# Side-chain changes in a minibinder against segregation and condensation protein B

The target is segregation and condensation protein B from Actinomycetota.

Target sequence: MSGFNSPLRSQIESILLVVDQPVTPTQLARAVEAEVPTVLSVLRQISNEYIERGSGFDLRETEEGWRLYTVQRNAGVVEKFLLDGSQTKLSRAALETLAVIAYRQPATRAQVSAVRGVNVDGVMRTLQLRGLIREVDMEDAHGAHFYETTELFLELLGIDSLERLPDLAPLLPEIDAIDELY

Starting binder sequence: SMSAYEIVKRIVELAERRDDLDEEEEEELMRLVKEVRKNEQLGIELFVYVLEHVPEGDQKEIWRLLNEVFDEI

A model of the two together, with the target as the first chain:
Amino acid sequence: MSGFNSPLRSQIESILLVVDQPVTPTQLARAVEAEVPTVLSVLRQISNEYIERGSGFDLRETEEGWRLYTVQRNAGVVEKFLLDGSQTKLSRAALETLAVIAYRQPATRAQVSAVRGVNVDGVMRTLQLRGLIREVDMEDAHGAHFYETTELFLELLGIDSLERLPDLAPLLPEIDAIDELY
Amino acid sequence: SMSAYEIVKRIVELAERRDDLDEEEEEELMRLVKEVRKNEQLGIELFVYVLEHVPEGDQKEIWRLLNEVFDEI
Repeated sequence: MSGFNSPLRSQIESILLVVDQPVTPTQLARAVEAEVPTVLSVLRQISNEYIERGSGFDLRETEEGWRLYTVQRNAGVVEKFLLDGSQTKLSRAALETLAVIAYRQPATRAQVSAVRGVNVDGVMRTLQLRGLIREVDMEDAHGAHFYETTELFLELLGIDSLERLPDLAPLLPEIDAIDELY
Repeated sequence: SMSAYEIVKRIVELAERRDDLDEEEEEELMRLVKEVRKNEQLGIELFVYVLEHVPEGDQKEIWRLLNEVFDEI
């Protein structure tokens, strides 16, 4: 029996796999019907074992709780898989929409649609599902959410910050145009 | 009259050879870049062009070159 994870550990690992936010020891203790100190001991045991066995998983305590990550040494292969893993390239419509968001962010769906001249609901959902844009925790006066590009978007372009994009926003062209007239 | 595609294609071609441009090519590049700065749709087209038509391994360098060219105006 010494090589089998306890039922408690098995339950905790299952919860850690499916959560999308850090989880506290108190939340885990309630879910698995165990004492908080016992849950903490199991969490530390899991974390140390992942390190010792060279796992691809990294169980870390953050300020907001415990969460699974991939280990840093595998960041390159994970990034390559995410960028190369789609069987379908983004459509031209999706790329055009992505461009608008990249240069106008933070932008609402209505603002993006106005620039594109078409409904953008489907392509924006595709970009969200691909992880290239995300909703910002901010709303306009009508309750519409704003969108911005993600870190994965930067990886798609091969740049390390938005400042590396050429500034395509209009110059102060009224000043330049006036000078050309004179 | 050049299409939007032709304009952005030409910008990328000239930017790739930036160090080797003659005077006429330099003037052409700056003129085309000014057109992009006047027209958001050309900016979108340029962005899409790089992602669709520049080989993936070259795209980082193309963004760097374009950034430099657009900073000159």

All structures and binding changes described here are computational predictions, not measurements.

## The helical face and the loop around target P166

Round 1 applies E40Q/L66Q to the starting binder, the initial baseline, and brings a large predicted loss. Binder E40 forms a salt bridge with target R104, while L66 grazes target P166. The variant cannot be placed reliably on the target, and the effects of removing a charge and making a leucine polar cannot be separated.

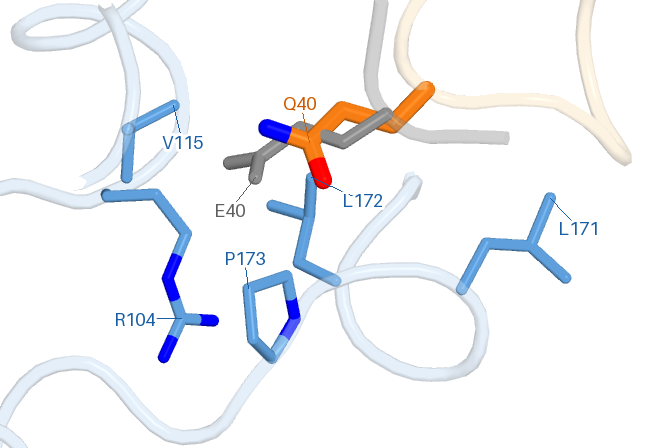
Binder E40Q near target R104, V115 and L171, with the old side chain gray, the new one orange and target residues blue. Dashes in these pictures mark polar contacts in a single prediction; the discussion ignores those that don't recur across predictions.

With F47M/E52L/F70H in round 2, computed binding falls sharply. Binder F47 lies against target A99, Y103, F153 and L157, E52 pairs with target R92, and F70 covers target P166 and L168. No dependable complex emerges, perhaps because two phenyl rings and a salt bridge are given up together.

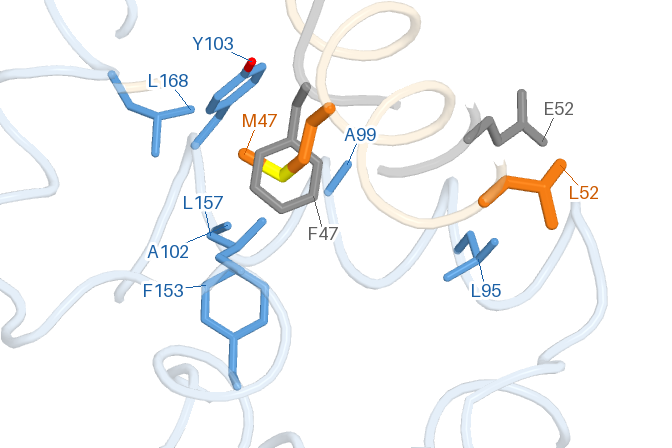
Binder F47M/E52L with target L95, Y103, F153 and L157.

Round 3 makes F70E alone, yielding a far poorer predicted binder. Its position on the target is uncertain, but a carboxylate is presumably a poor substitute for a ring against the nonpolar target residues P166 and L168.

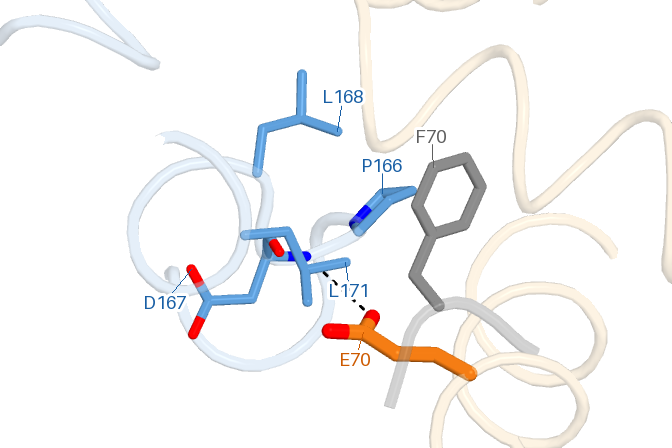
Binder F70E beside target P166, D167 and L168.

In round 4, I44R lowers computed binding. The isoleucine rests on target E96, A99 and V100. Arginine keeps the latter two contacts but brings its positive charge close to target R104. Repulsion may explain the result, along with contacts lost elsewhere, including that between binder R37 and target L171.

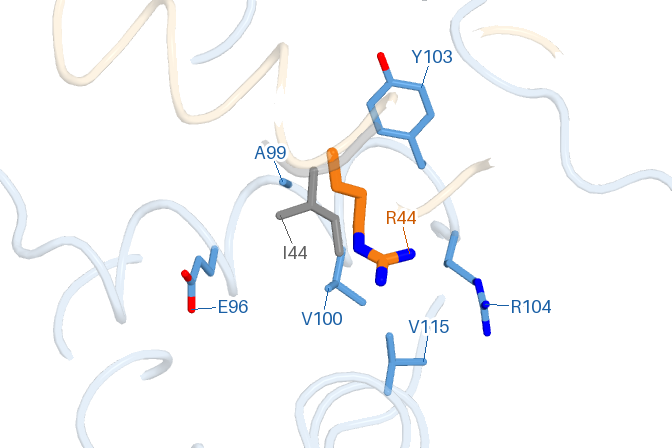
Binder I44R among target E96, A99, V100 and R104.

V48K/F70Y, in round 5, produces a large predicted loss. Binder V48 nestles against target R92, L95 and E96, where lysine would add length and a charge near the arginine. Tyrosine adds a hydroxyl to the ring facing target P166 and L168. The binding arrangement is unresolved, and either change could be responsible.

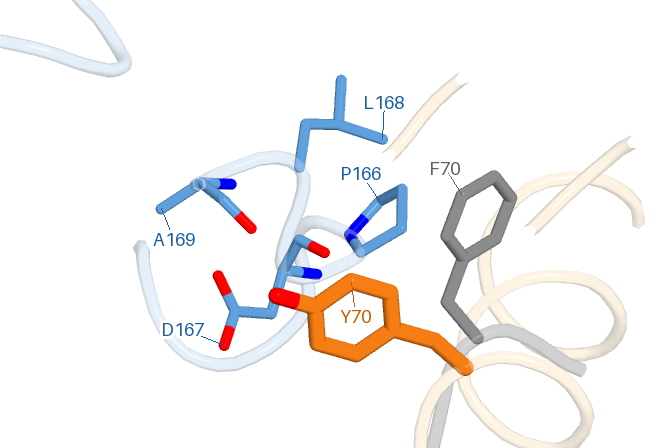
Binder F70Y, overlaid on the earlier design's pose, near target P166 and L168.

Round 6 introduces R37A/L51H, and computed binding drops steeply. Binder R37 forms a salt bridge with target D167 and hydrogen bonds to the backbone of D167 and A169, none of which an alanine side chain can supply. Histidine also puts a polar ring where binder L51 meets target L157. The variant has no trustworthy placement to distinguish these effects.

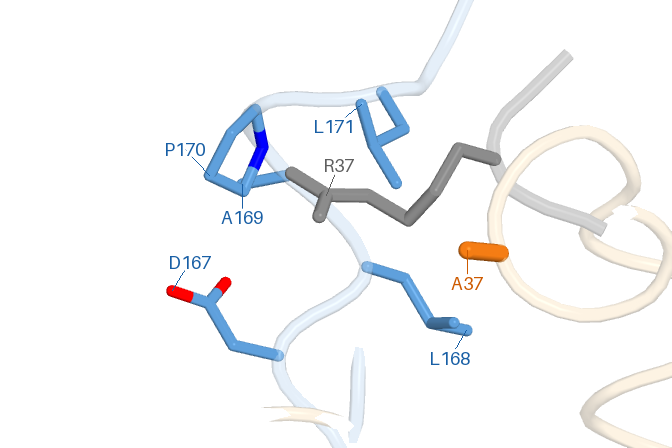
Binder R37A beside target D167, A169 and L171.

The V48K/W63V variant of round 7 is a much poorer predicted binder, with no well-defined complex. Binder W63 spans target L157, I159, L165 and P166 and hydrogen bonds to the L157 backbone. Valine has neither that reach nor a side-chain donor, although the accompanying lysine prevents assigning the loss to it.

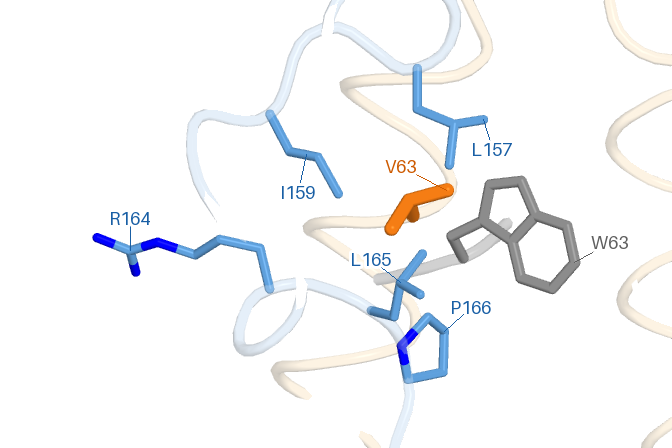
Binder W63V near target L157, I159, L165 and P166.

Round 8 combines Q41M/F70A, for another large predicted loss. Binder Q41 only brushes target V115, whereas alanine at 70 removes the ring covering target P166 and L168. The docking is uncertain, but the missing ring is a plausible cause, given the result of F70E alone.

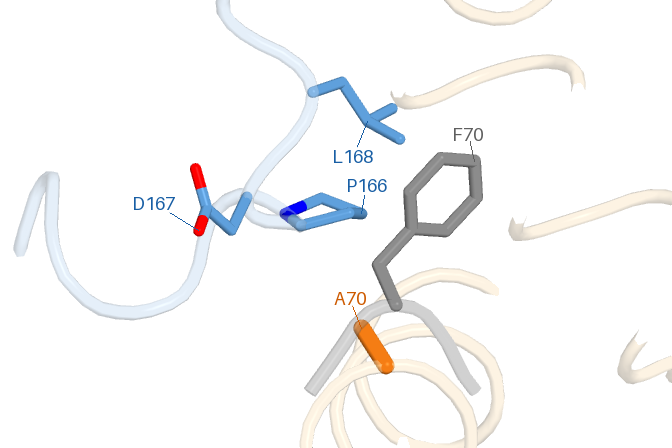
Binder F70A with target P166, D167 and L168.

## The helix carrying binder positions 40 to 52

In round 9, L46D sends computed binding far down. Binder L46 has no persistent target contact and the variant cannot be positioned with confidence, so contacts do not explain the result. Aspartate may disturb the helix or the binder's own core.

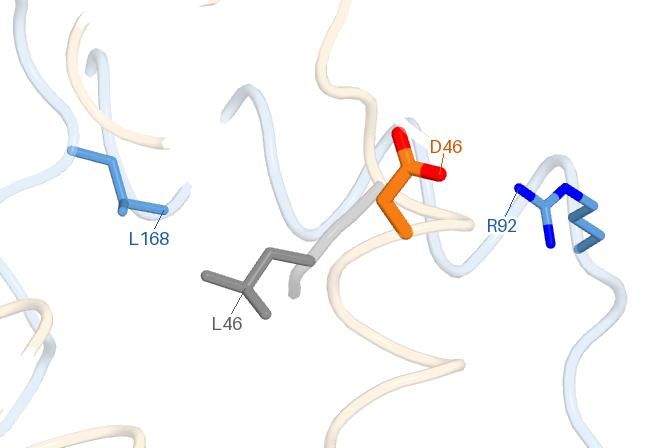
Binder L46D, overlaid on the earlier design's pose, with target R92 and L168.

E40W/V48W gives a large predicted loss in round 10, again without a reliable complex. The pair removes the salt bridge to target R104 and puts a bulky ring where valine fits against target R92, L95 and E96. Crowding is possible, though neither change is tested alone. The starting binder remains the baseline.

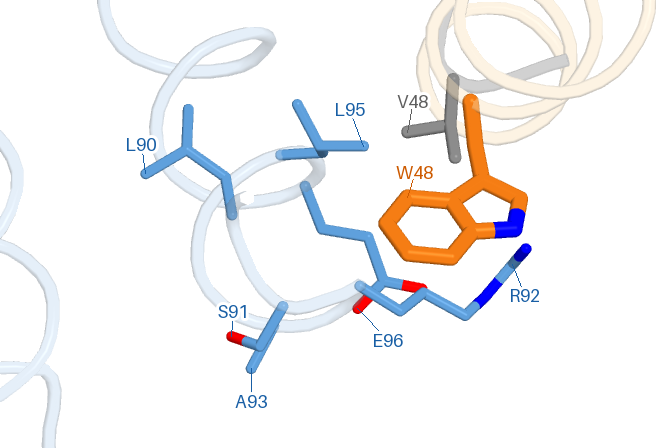
Binder V48W, overlaid on the earlier design's pose, near target R92, L95 and E96.

## The target stretch from L157 to L172

Round 11 makes N67K, and computed binding rises sharply. Binder N67 hydrogen bonds to the backbone of target E163, R164 and L165. Lysine retains only the E163 bond, while still lying against R164, so the contacts offer no clear explanation. A longer, positively charged side chain may suit the backbone carbonyls and nearby acidic residues. N67K enters the baseline.

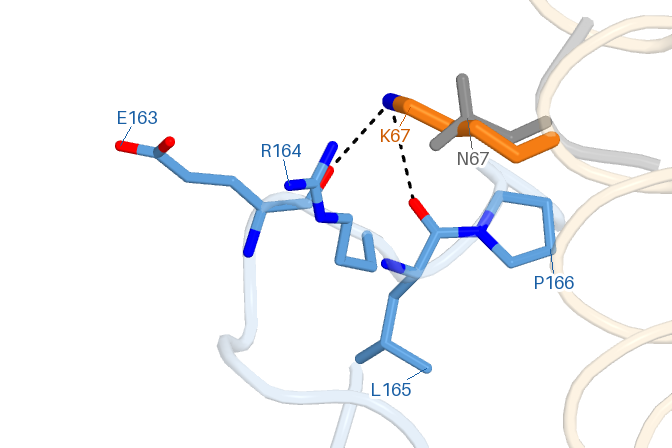
Binder N67K beside target E163, R164, L165 and P166.

Adding E45D/E56N/W63Y in round 12 makes a far poorer predicted binder. Binder E45 forms a salt bridge with target R92, E56 skims target S86 and Q87, and W63 sits against target L157, I159 and P166. The shorter acid or smaller ring might fall short of its partners, but no credible complex is available to show this. The baseline stands.

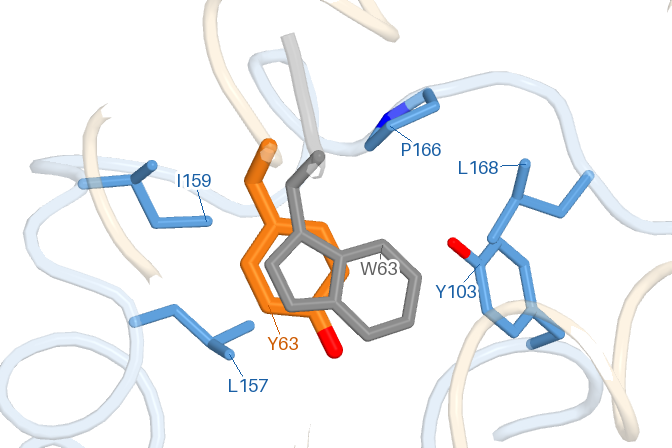
Binder W63Y near target L157, I159 and P166.

Round 13 brings R37Q/Q59L and a predicted gain. Glutamine at 37 gives up the salt bridge with target D167 and makes only glancing contacts. Leucine at 59 settles against target L157, which the former glutamine hardly reached, and binder W63 regains its hydrogen bond to the L157 backbone. Better nonpolar contact may outweigh the lost charge pair, although the changes are not separated. Both join the baseline.

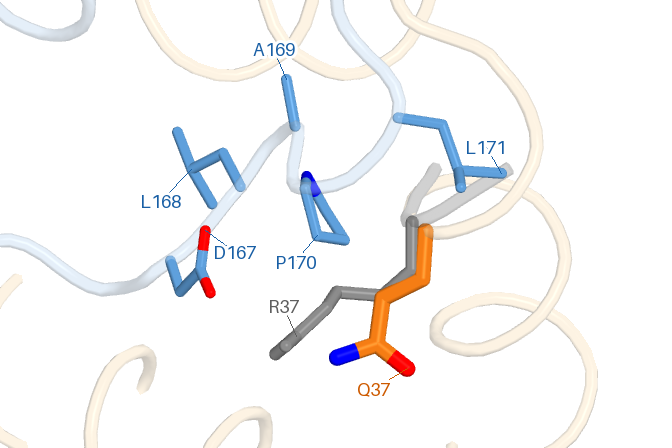
Binder R37Q beside target D167, P170 and L171.

With E40T/L51M in round 14, computed binding is essentially unchanged. The contact at binder position 40 moves from target L172 to L171, and methionine at 51 adds target L156 to the existing L95 and L157 contacts. Meanwhile, binder F47 loses touch with target Y103, and K67 with target R164. These shifts may cancel out, and neither change is kept.

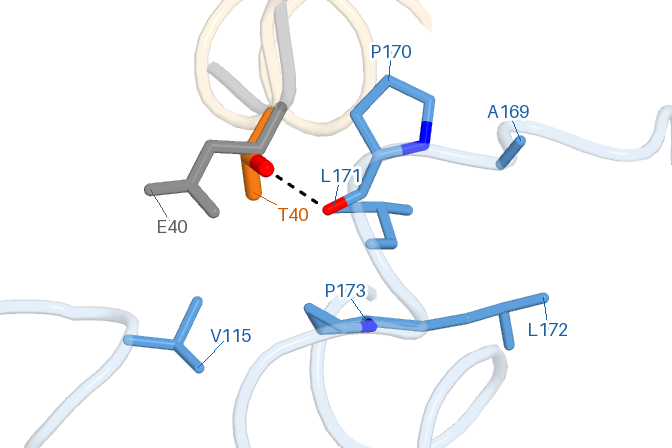
Binder E40T near target P170, L171 and L172.

The N39S/E40T/G43A variant of round 15 is a better predicted binder and becomes the baseline. Binder S39 and T40 touch the target only lightly. Glycine at 43 scarcely reaches target L168, whereas alanine's methyl group meets L168, P170 and L171. Binder Q37 also gains hydrogen bonds to the backbone of target D167 and A169. Alanine may fill a small gap and steady its helix, but the gain belongs to the three changes together.

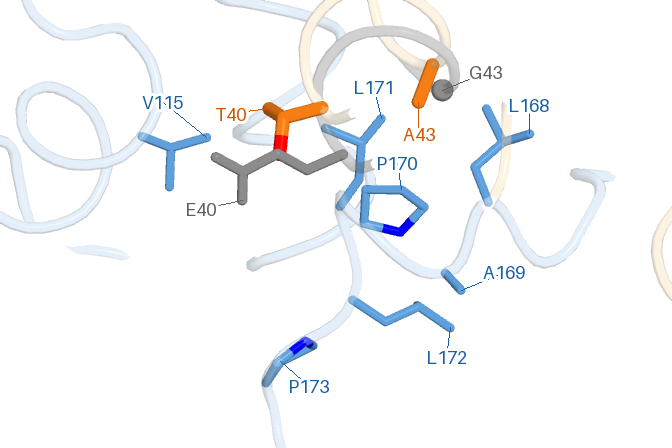
Binder E40T/G43A near target L168, P170 and L171.

## The assembled interface

The best design carries R37Q/N39S/E40T/G43A/Q59L/N67K. It is a far better predicted binder than the starting design, and its interface is modelled with confidence.

Final binder sequence: SMSAYEIVKRIVELAERRDDLDEEEEEELMRLVKEVQKSTQLAIELFVYVLEHVPEGDLKEIWRLLKEVFDEI

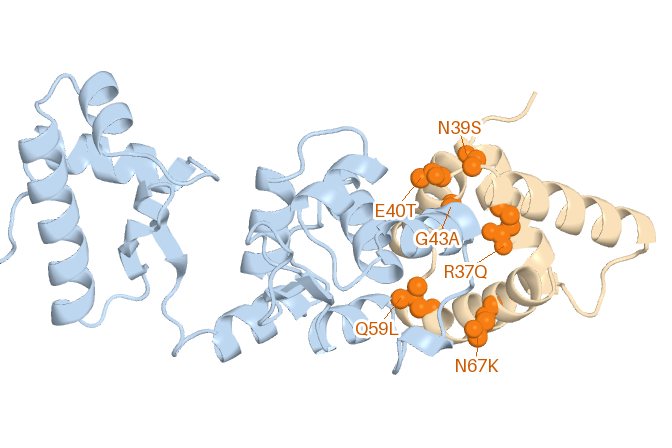
The final complex, with the target pale blue, the binder pale orange and the side chains that differ from the start shown as orange spheres.

The predictions favor a largely nonpolar interface with aromatic anchors: binder F47 against target Y103, F153 and L157, W63 across target L157 to P166, and F70 over target P166 and L168. Only F70 is changed in isolation, so the case for the other two rests on contacts and combined changes. Aliphatic side chains complete the surface, with binder I44 and V48 near target E96, L51 and L59 against target L157, and a small alanine at 43 beside target L168, P170 and L171.

Among polar residues, lysine at binder position 67, facing the backbone of target E163 and L165, has the clearest support. Binder E45 and E52 pair with target R92, and glutamine at 37 can hydrogen bond to the target backbone at D167 and A169. The starting salt bridges from positions 37 and 40 appear dispensable in the combinations retained.

The predictions argue against an acid at binder position 46 or 70 and arginine at 44. Less conclusively, they disfavor large or charged residues at 48 and smaller replacements for the aromatic anchors.